Editing a nanobody against signal recognition particle 19 kDa protein

The target, signal recognition particle 19 kDa protein from Ignisphaera: MSKEVREREYVVWPQYFDCDLSRKYGRKVSRELCVSKPSIKEIELACLELGFECRVNDSKLYPRSWFVTRGCVYIRCNTSKSSLLKLLAKKLQEIRQKRGAK

The starting nanobody, numbered sequentially along its chain: DVQLVESGGGLVQPGGSLRLSCAYSGSISGDIRVDWYRQAPGKERELVAGIVILIDTGADSTNYADSVKGRFTISRDSAKNTVYLQMNSLKPEDTAVYYCNARARVGNWLRKYWGQGTQVTVSS

Computed backbone of the complex, before any changes:
């Protein structure tokens, strides 16, 4: 009696976590959970540490703020997108703290 | 694709030690995370220990389940593409099939890969 866990693939843009953007320009997490100018590489590392499968597309442009950064990450998970974004946001902050502790 | 081969399992008395190896191979293009999971009969697979290896810095980040802290040590030899789990002070409740799991980038994909497992039995 195996049951396959149903996973969905979400598009995740760096703008979602960017402290320097308003929600109008793409931020989707609160300012308490954001980081400045997040990168696709940082999102991929967050996926690695959280255990998510993902794929990178570094050529796509986010319509409302394409000039800030480019690219997106497609992430597979079995949670809601809002839960995924909170997990990613917290992990991105942890990654930044490791860098800043120098 | 990535291939994982576990080895080092066996039968050991309580209080004994074993070292598990996970050799990974394939066209890996970046950072890698290697975890050890275990599954005892009738139980769900559980995380035992993990290591994230950053290619740019060479820094390692490790984590352990509470039940094995102080007894198990995860380590790596990147020249051999191998991760080790040193298991000391083994208890009967450590009896399980131990699986190596890797999360690695191949091309544009960061994906999960599993080994086939190695049996560890702790019994007098």
């Amino acid at each position: 009696m195996s049951k396959e866990v149903r996973e969905r693939e979400y598009v995740v843009w760096p703008q979602y976590f960017d402290c320097d953007l308003s929600r109008k320009y793409g931020r989707k997490v609160s300012r308490e959970l954001c980081v400045s100018k997040p990168s696709i590489k940082e999102i991929e590392l967050a996926c690695l540490e959280l255990g998510f499968e993902c794929r990178v597309n570094d050529s796509k442009l986010y319509p409302r703020s394409w000039f800030v950064t480019r690219g997106c990450v497609y992430i597979r998970c079995n949670t809601s997108k809002s839960s995924l974004l909170k997990l990613l946001a917290k992990k991105l902050q942890e990654i930044r703290q490791k860098r800043g502790a120098k | 694709d990535v291939q994982l081969v576990e080895s080092g399992g066996g039968l050991v008395q309580p209080g004994g030690s074993l070292r598990l190896s996970c050799a990974y191979s394939g066209s890996i293009s970046g950072d890698i995370r290697v975890d050890w999971y275990r599954q005892a009969p009738g139980k769900e697979r559980e995380l035992v220990a993990g290591i994230v290896i950053l290619i740019d810095t060479g820094a390692d980040s490790t984590n352990y389940a509470d039940s094995v802290k102080g007894r198990f040590t995860i380590s790596r030899d990147s020249a051999k593409n191998t991760v080790y789990l040193q298991m000391n002070s083994l208890k009967p409740e450590d009896t399980a099939v131990y699986y190596c799991n890797a999360r690695a980038r191949v091309g544009n994909w960061l994906r999960k890969y599993w080994g086939q497992g190695t049996q560890v039995t702790v019994s007098s």

All structures and effects on binding here are computed estimates, not measurements.

Problem: Should I expect Arg33→Phe, in the binder's CDR1, to boost binding?

Solution: No, expect a decline. Arg33 rests against the target's Leu48 and hydrogen-bonds to the backbone of its Glu49. With Phe, the binder cannot be placed reliably. A flexible, positive chain probably suits this acidic neighbourhood better than a rigid ring.

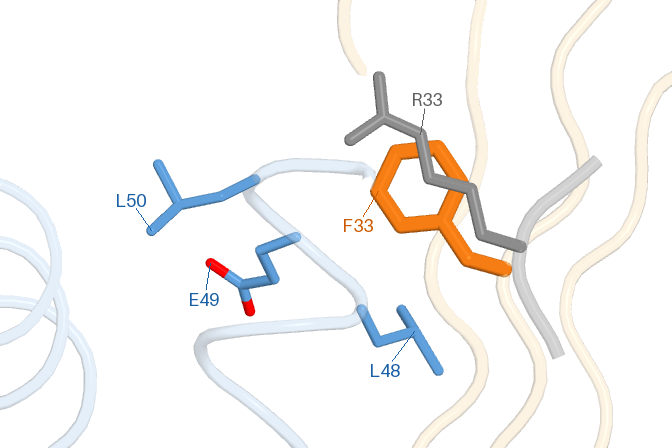
Arg33→Phe near target Leu48, Glu49 and Leu50, with the old side chain gray, the new one orange and target residues blue. Throughout, dashed lines are the polar contacts of just the one model drawn; the text counts only contacts that most of the models share.

Problem: Does Val52→Ile, in CDR2, leave the binder's affinity intact?

Solution: No, predicted affinity actually increases. Val52 only grazes Leu48 and Glu49 on the target's helix, whereas Ile settles against Glu49. Its extra carbon plausibly closes a small gap. This becomes the best design so far.

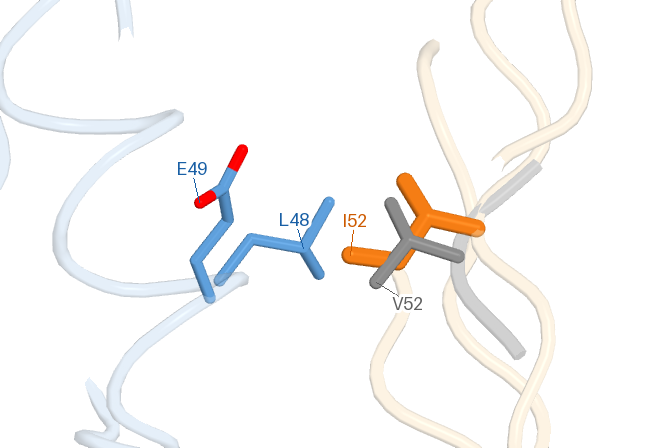
Val52→Ile beside target Leu48 and Glu49.

Problem: Do Asp31→Asn in CDR1 and Trp109→Phe in CDR3 together help or hurt?

Solution: They are predicted to help. Asn31, like Asp, just brushes the target's Leu45 and Leu48. Trp109 lies against the target's Arg55 and Arg76, while the smaller Phe keeps only Arg55. These contacts do not explain the gain, and neither edit can take sole credit. Both are carried forward.

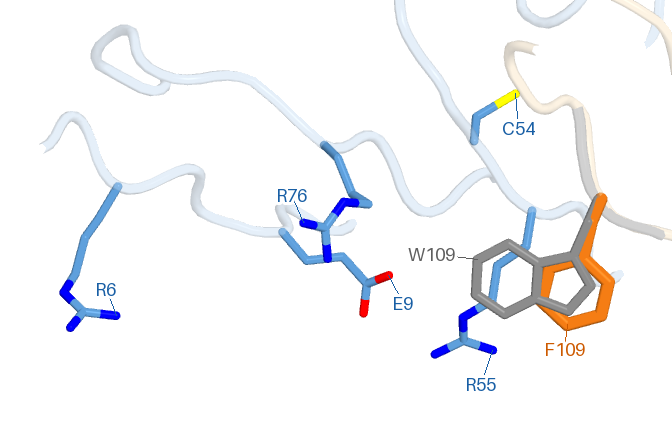
Trp109→Phe near target Arg55 and Arg76.

Problem: Is Asn108→Ser with Leu110→Tyr, both in CDR3, a gain or a loss for binding?

Solution: Seemingly a large predicted loss. Asn108 and Leu110 form backbone hydrogen bonds with Val56 and Cys54 on the target's strand, and Leu110 nestles against its Cys47, Leu48 and Cys54. The edited binder has no dependable placement. Tyr may be too bulky here, though Ser could also contribute.

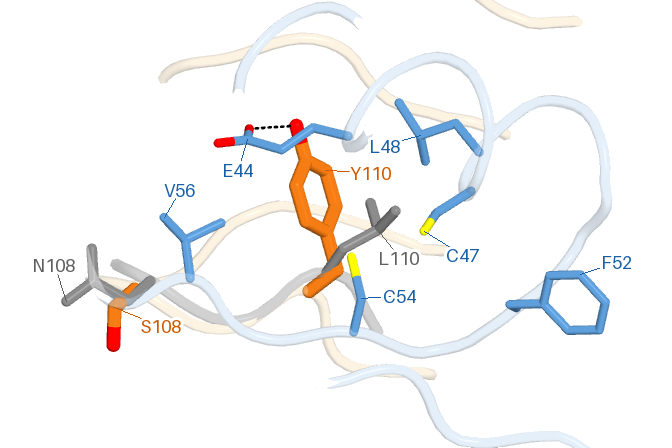
Leu110→Tyr and Asn108→Ser near target Cys47, Leu48, Cys54 and Val56.

Problem: With Arg33→His and Phe109→Glu, is binding better, worse or the same as in the best design so far?

Solution: Worse, by prediction, and the binder sits differently. Arg33 hydrogen-bonds to the backbone of the target's Leu48 and Glu49. His instead bonds to the backbone of its Leu50 and touches its Gly51 and Phe52. Glu109 gives up the ring's contact with the target's Arg55 and finds no lasting partner, despite the opposite charges. Either edit could be responsible.

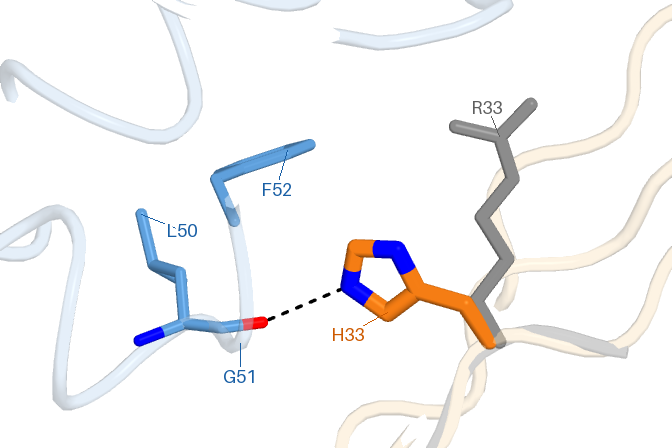
Arg33→His near target Leu50, Gly51 and Phe52, with the old binder laid onto the new pose.

Problem: Should I expect Ile52→Lys with Lys112→Ser in CDR3 to boost binding?

Solution: No, expect a steep decline. Ile52 leans on the target's Glu49, while Lys112 lies along its Glu53 and hydrogen-bonds to that residue and to the Gly51 backbone. With both replaced, no convincing complex emerges. Losing a positive charge beside the target's Glu53 may matter, but the effects cannot be separated.

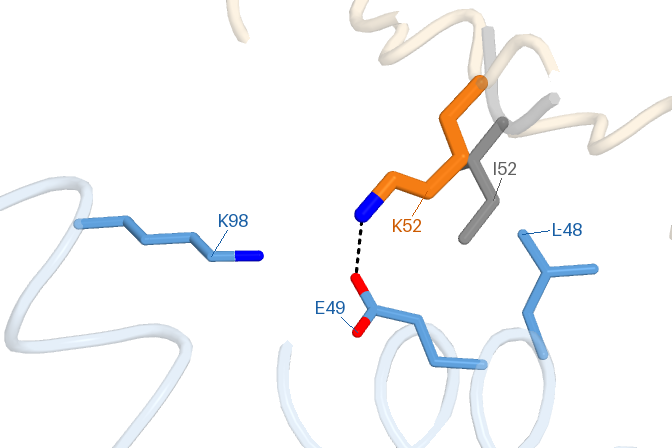
Ile52→Lys near target Leu48, Glu49 and Lys98.

Problem: Does Leu110→Arg leave the binder's affinity intact?

Solution: No, predicted affinity drops sharply, and the binder's position becomes uncertain. Leu110 covers the target's largely nonpolar Cys47, Leu48 and Cys54, where a long, charged side chain is probably costly to bury.

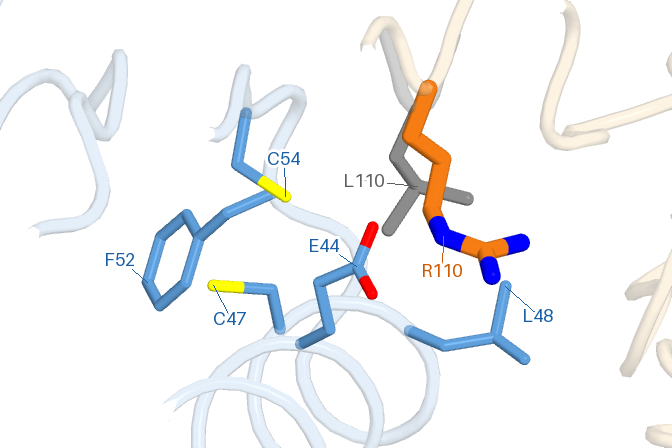
Leu110→Arg near target Cys47, Leu48 and Cys54.

Problem: Does Leu110→Met help or hurt?

Solution: It hurts predicted binding. Met keeps the backbone bond to the target's Cys54 and the contact with its Leu48, but trades its Cys47 for Glu44. Both side chains are hydrophobic, so Leu's branched shape appears to fit better.

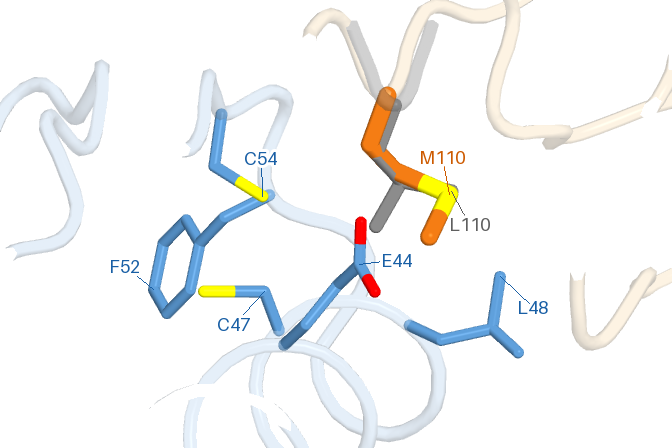
Leu110→Met among target Glu44, Cys47, Leu48 and Cys54.

Problem: Is Arg105→Tyr, in CDR3, a gain or a loss for binding?

Solution: Seemingly a heavy predicted loss. Arg105 lies against the target's Glu44 and forms a salt bridge with it. Neutral Tyr cannot supply that charge pairing, which likely explains why no trustworthy arrangement is found.

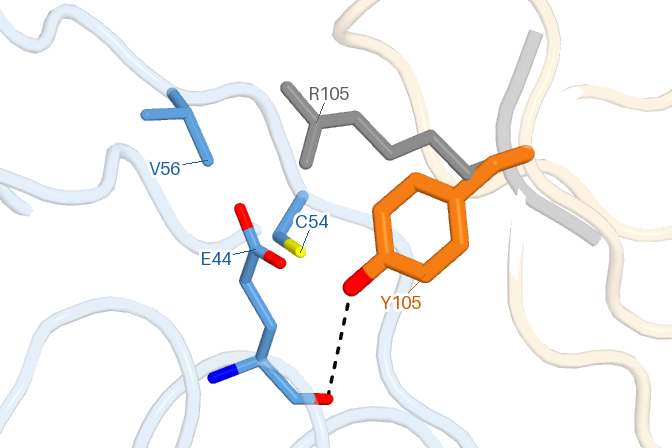
Arg105→Tyr near target Glu44, Cys54 and Val56.

Problem: With Asn108→Gly and Lys112→Leu, is binding better, worse or the same as in the best design so far?

Solution: Much worse, as modelled, with no reliable docking. Gly could loosen the backbone that bonds to the target's Val56, and Leu removes the charge beside its Glu53. Either change, or both, may be the cause.

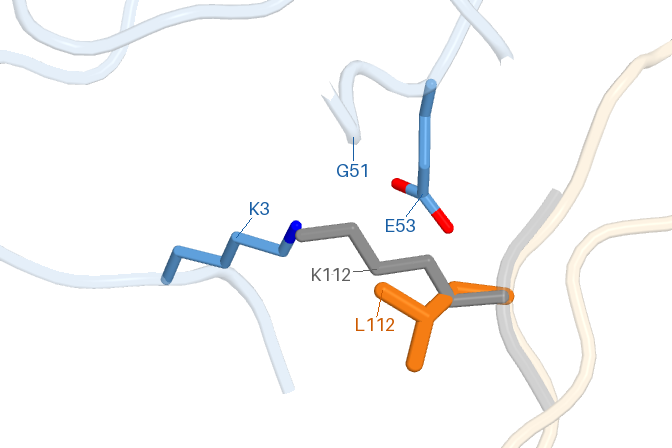
Lys112→Leu near target Gly51 and Glu53.

Problem: Should I expect Ile52→His with Leu110→Val to boost binding?

Solution: No, expect a decline. His52 adds a contact with the target's Leu48 and a hydrogen bond to its Glu49. Val110 keeps the backbone bond to the target's Cys54 but exchanges its Cys47 for Glu44. The binder's Arg103 takes over from Arg33 in bonding to the target's Leu48 and Glu49 backbone, and the binder's Ser61 bonds to the target's Lys98. New hydrogen bonds do not guarantee improvement; the shorter Val may fit less well, though it is not tested alone.

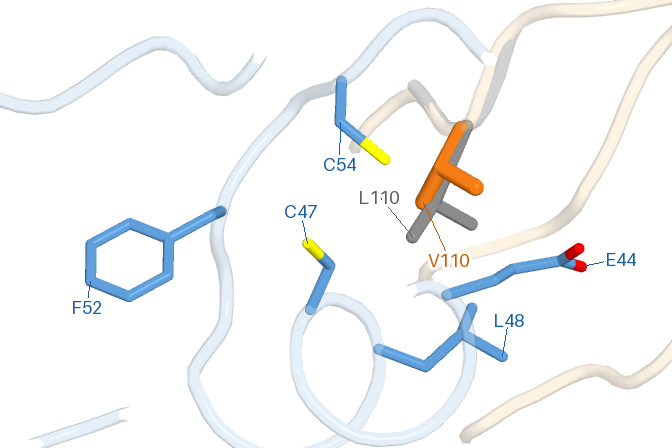
Leu110→Val among target Glu44, Cys47, Leu48 and Cys54.

Problem: Do Arg33→Trp and Phe109→Thr leave the binder's affinity intact?

Solution: No, predicted affinity falls a long way, and the placement is unreliable. Trp puts a bulky ring where Arg meets the target's Leu48 and Glu49, while Thr removes the ring lying on its Arg55. The outcome echoes Arg33→Phe, but Thr may share the blame.

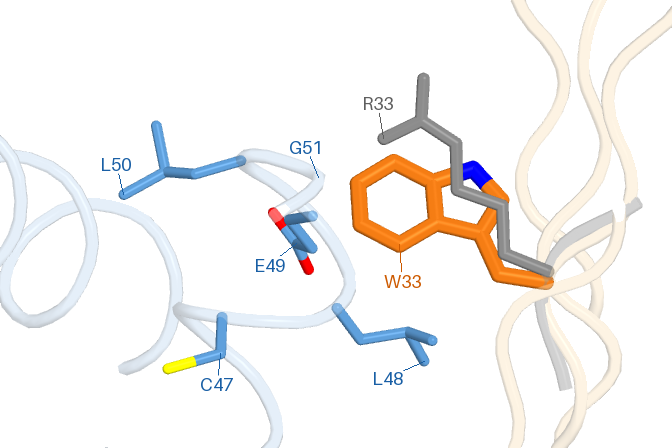
Arg33→Trp near target Leu48 and Glu49, with the variant laid onto the earlier design's pose.

Problem: Does Arg103→Leu, in CDR3, help or hurt?

Solution: It helps predicted binding greatly. Arg103 rests only on the target's Gly51, whereas Leu fits against its Leu48, Gly51, Phe52 and Glu53, where the helix gives way to a loop. A compact hydrophobic side chain probably covers this surface more snugly. This becomes the best design so far.

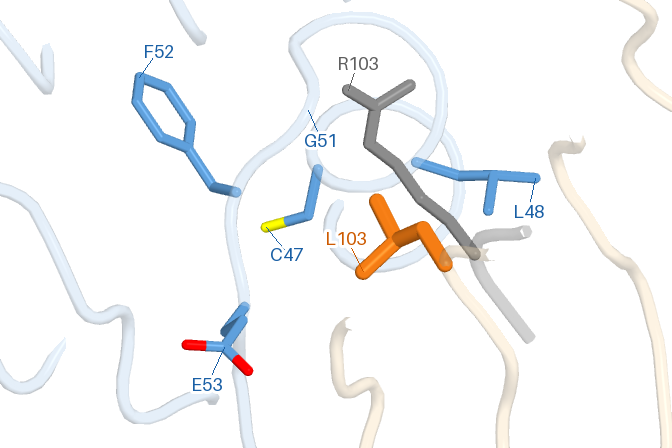
Arg103→Leu against target Leu48, Gly51, Phe52 and Glu53.

Problem: Is Leu110→Gly a gain or a loss for binding?

Solution: Seemingly a loss, going by the prediction. The backbone bond to the target's Cys54 survives, but the packing against its Cys47, Leu48 and Cys54 disappears. The side chain evidently contributes something the backbone cannot replace.

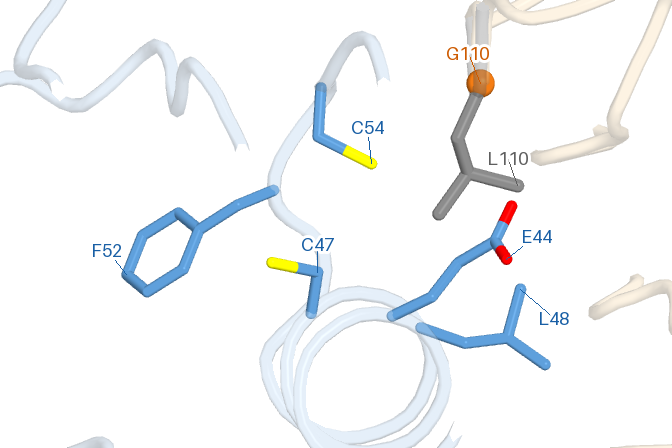
Leu110→Gly near target Cys47, Leu48 and Cys54.

Problem: With Phe109→Tyr, is binding better, worse or the same as in the best design so far?

Solution: About the same, by prediction. Either ring lies against the target's Arg55, and the added hydroxyl finds no new partner. The binder keeps Phe109.

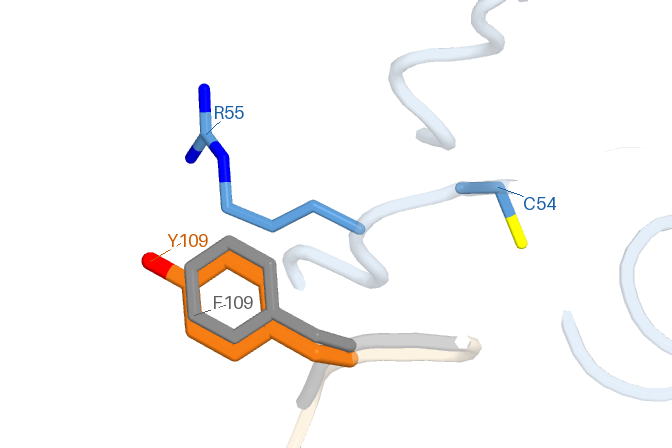
Phe109→Tyr beside target Cys54 and Arg55.

Problem: Should I expect Leu103→Glu with Lys112→Trp to boost binding?

Solution: No, expect a severe decline, with no credible bound position. Both original residues touch the target's Glu53. Glu103 brings a like charge toward it in place of hydrophobic packing, and Trp112 removes an opposite charge. Both changes are plausibly harmful.

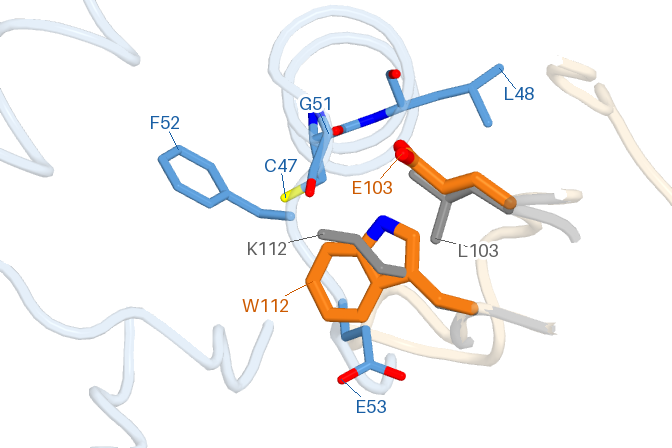
Leu103→Glu and Lys112→Trp near target Gly51, Phe52 and Glu53, with the variant laid onto the earlier design's pose.

Problem: Does Arg33→Lys leave the binder's affinity intact?

Solution: Yes, predicted affinity is essentially intact. Lys still rests on the target's Leu48 but lacks Arg's hydrogen bonds to the backbone of its Leu48 and Glu49. A long, positive side chain therefore seems to matter more than those bonds. Arg33 stays.

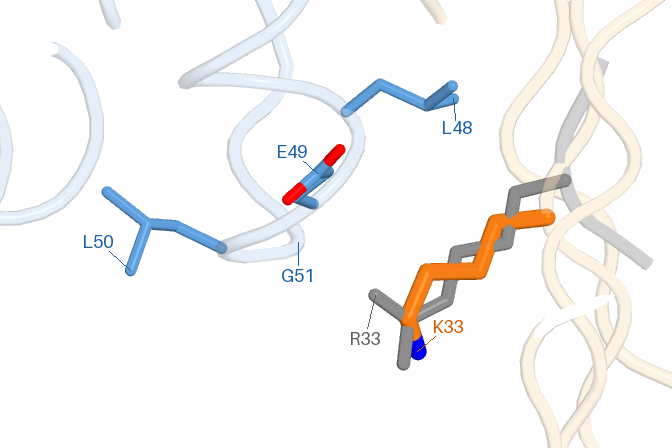
Arg33→Lys near target Leu48 and Glu49.

Problem: Do Phe109→Pro and Leu110→Asn together help or hurt?

Solution: They hurt predicted binding badly. Pro109 still touches the target's Arg55, but Asn110 keeps only the backbone bond to its Cys54. The binder's Arg105 stops lying against the target's Glu44, and Asn108's backbone-to-backbone bond with the target's Val56 gives way to another hydrogen bond. Pro may distort the loop, while polar Asn probably suits the nonpolar patch poorly.

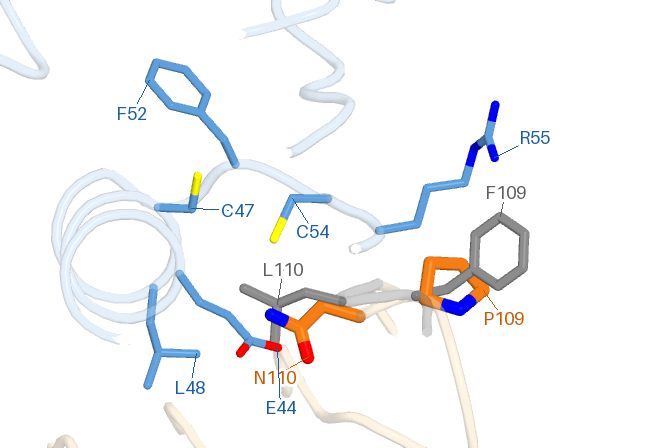
Leu110→Asn and Phe109→Pro near target Cys47, Leu48, Cys54 and Arg55.

The best design overall carries Asp31→Asn, Val52→Ile, Arg103→Leu and Trp109→Phe. It has a confidently modelled interface and is predicted to bind far better than the starting nanobody.

Its sequence: DVQLVESGGGLVQPGGSLRLSCAYSGSISGNIRVDWYRQAPGKERELVAGIIILIDTGADSTNYADSVKGRFTISRDSAKNTVYLQMNSLKPEDTAVYYCNALARVGNFLRKYWGQGTQVTVSS

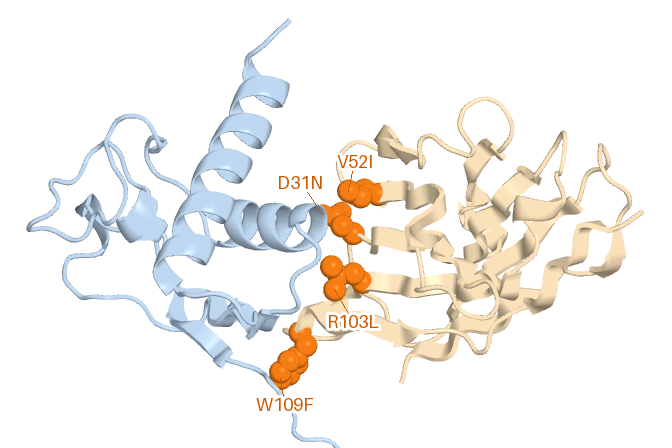
The final complex, with the target pale blue, the binder pale orange and side chains that differ from the start as orange spheres.

Against this target, the predictions favor hydrophobic packing around its Leu48, bordered by positive charges. Binder Leu103 covers the end of the helix and the adjoining loop, and Leu110 fits the target's Cys47, Leu48 and Cys54. Binder positions 108 and 110 pair with the backbone of the target's strand, while Phe or Tyr at 109 lies on its Arg55. Among the target's acidic residues, Glu44 favors binder Arg105, and Glu49 favors Ile52 with Arg or Lys at 33. Binder Lys112 beside the target's Glu53 also looks worth keeping, although it is only ever changed alongside another edit.

The predictions argue against rings at binder position 33, losing the salt bridge at 105, and charged side chains at 103 or 110. At 110, even hydrophobic Met falls short of Leu.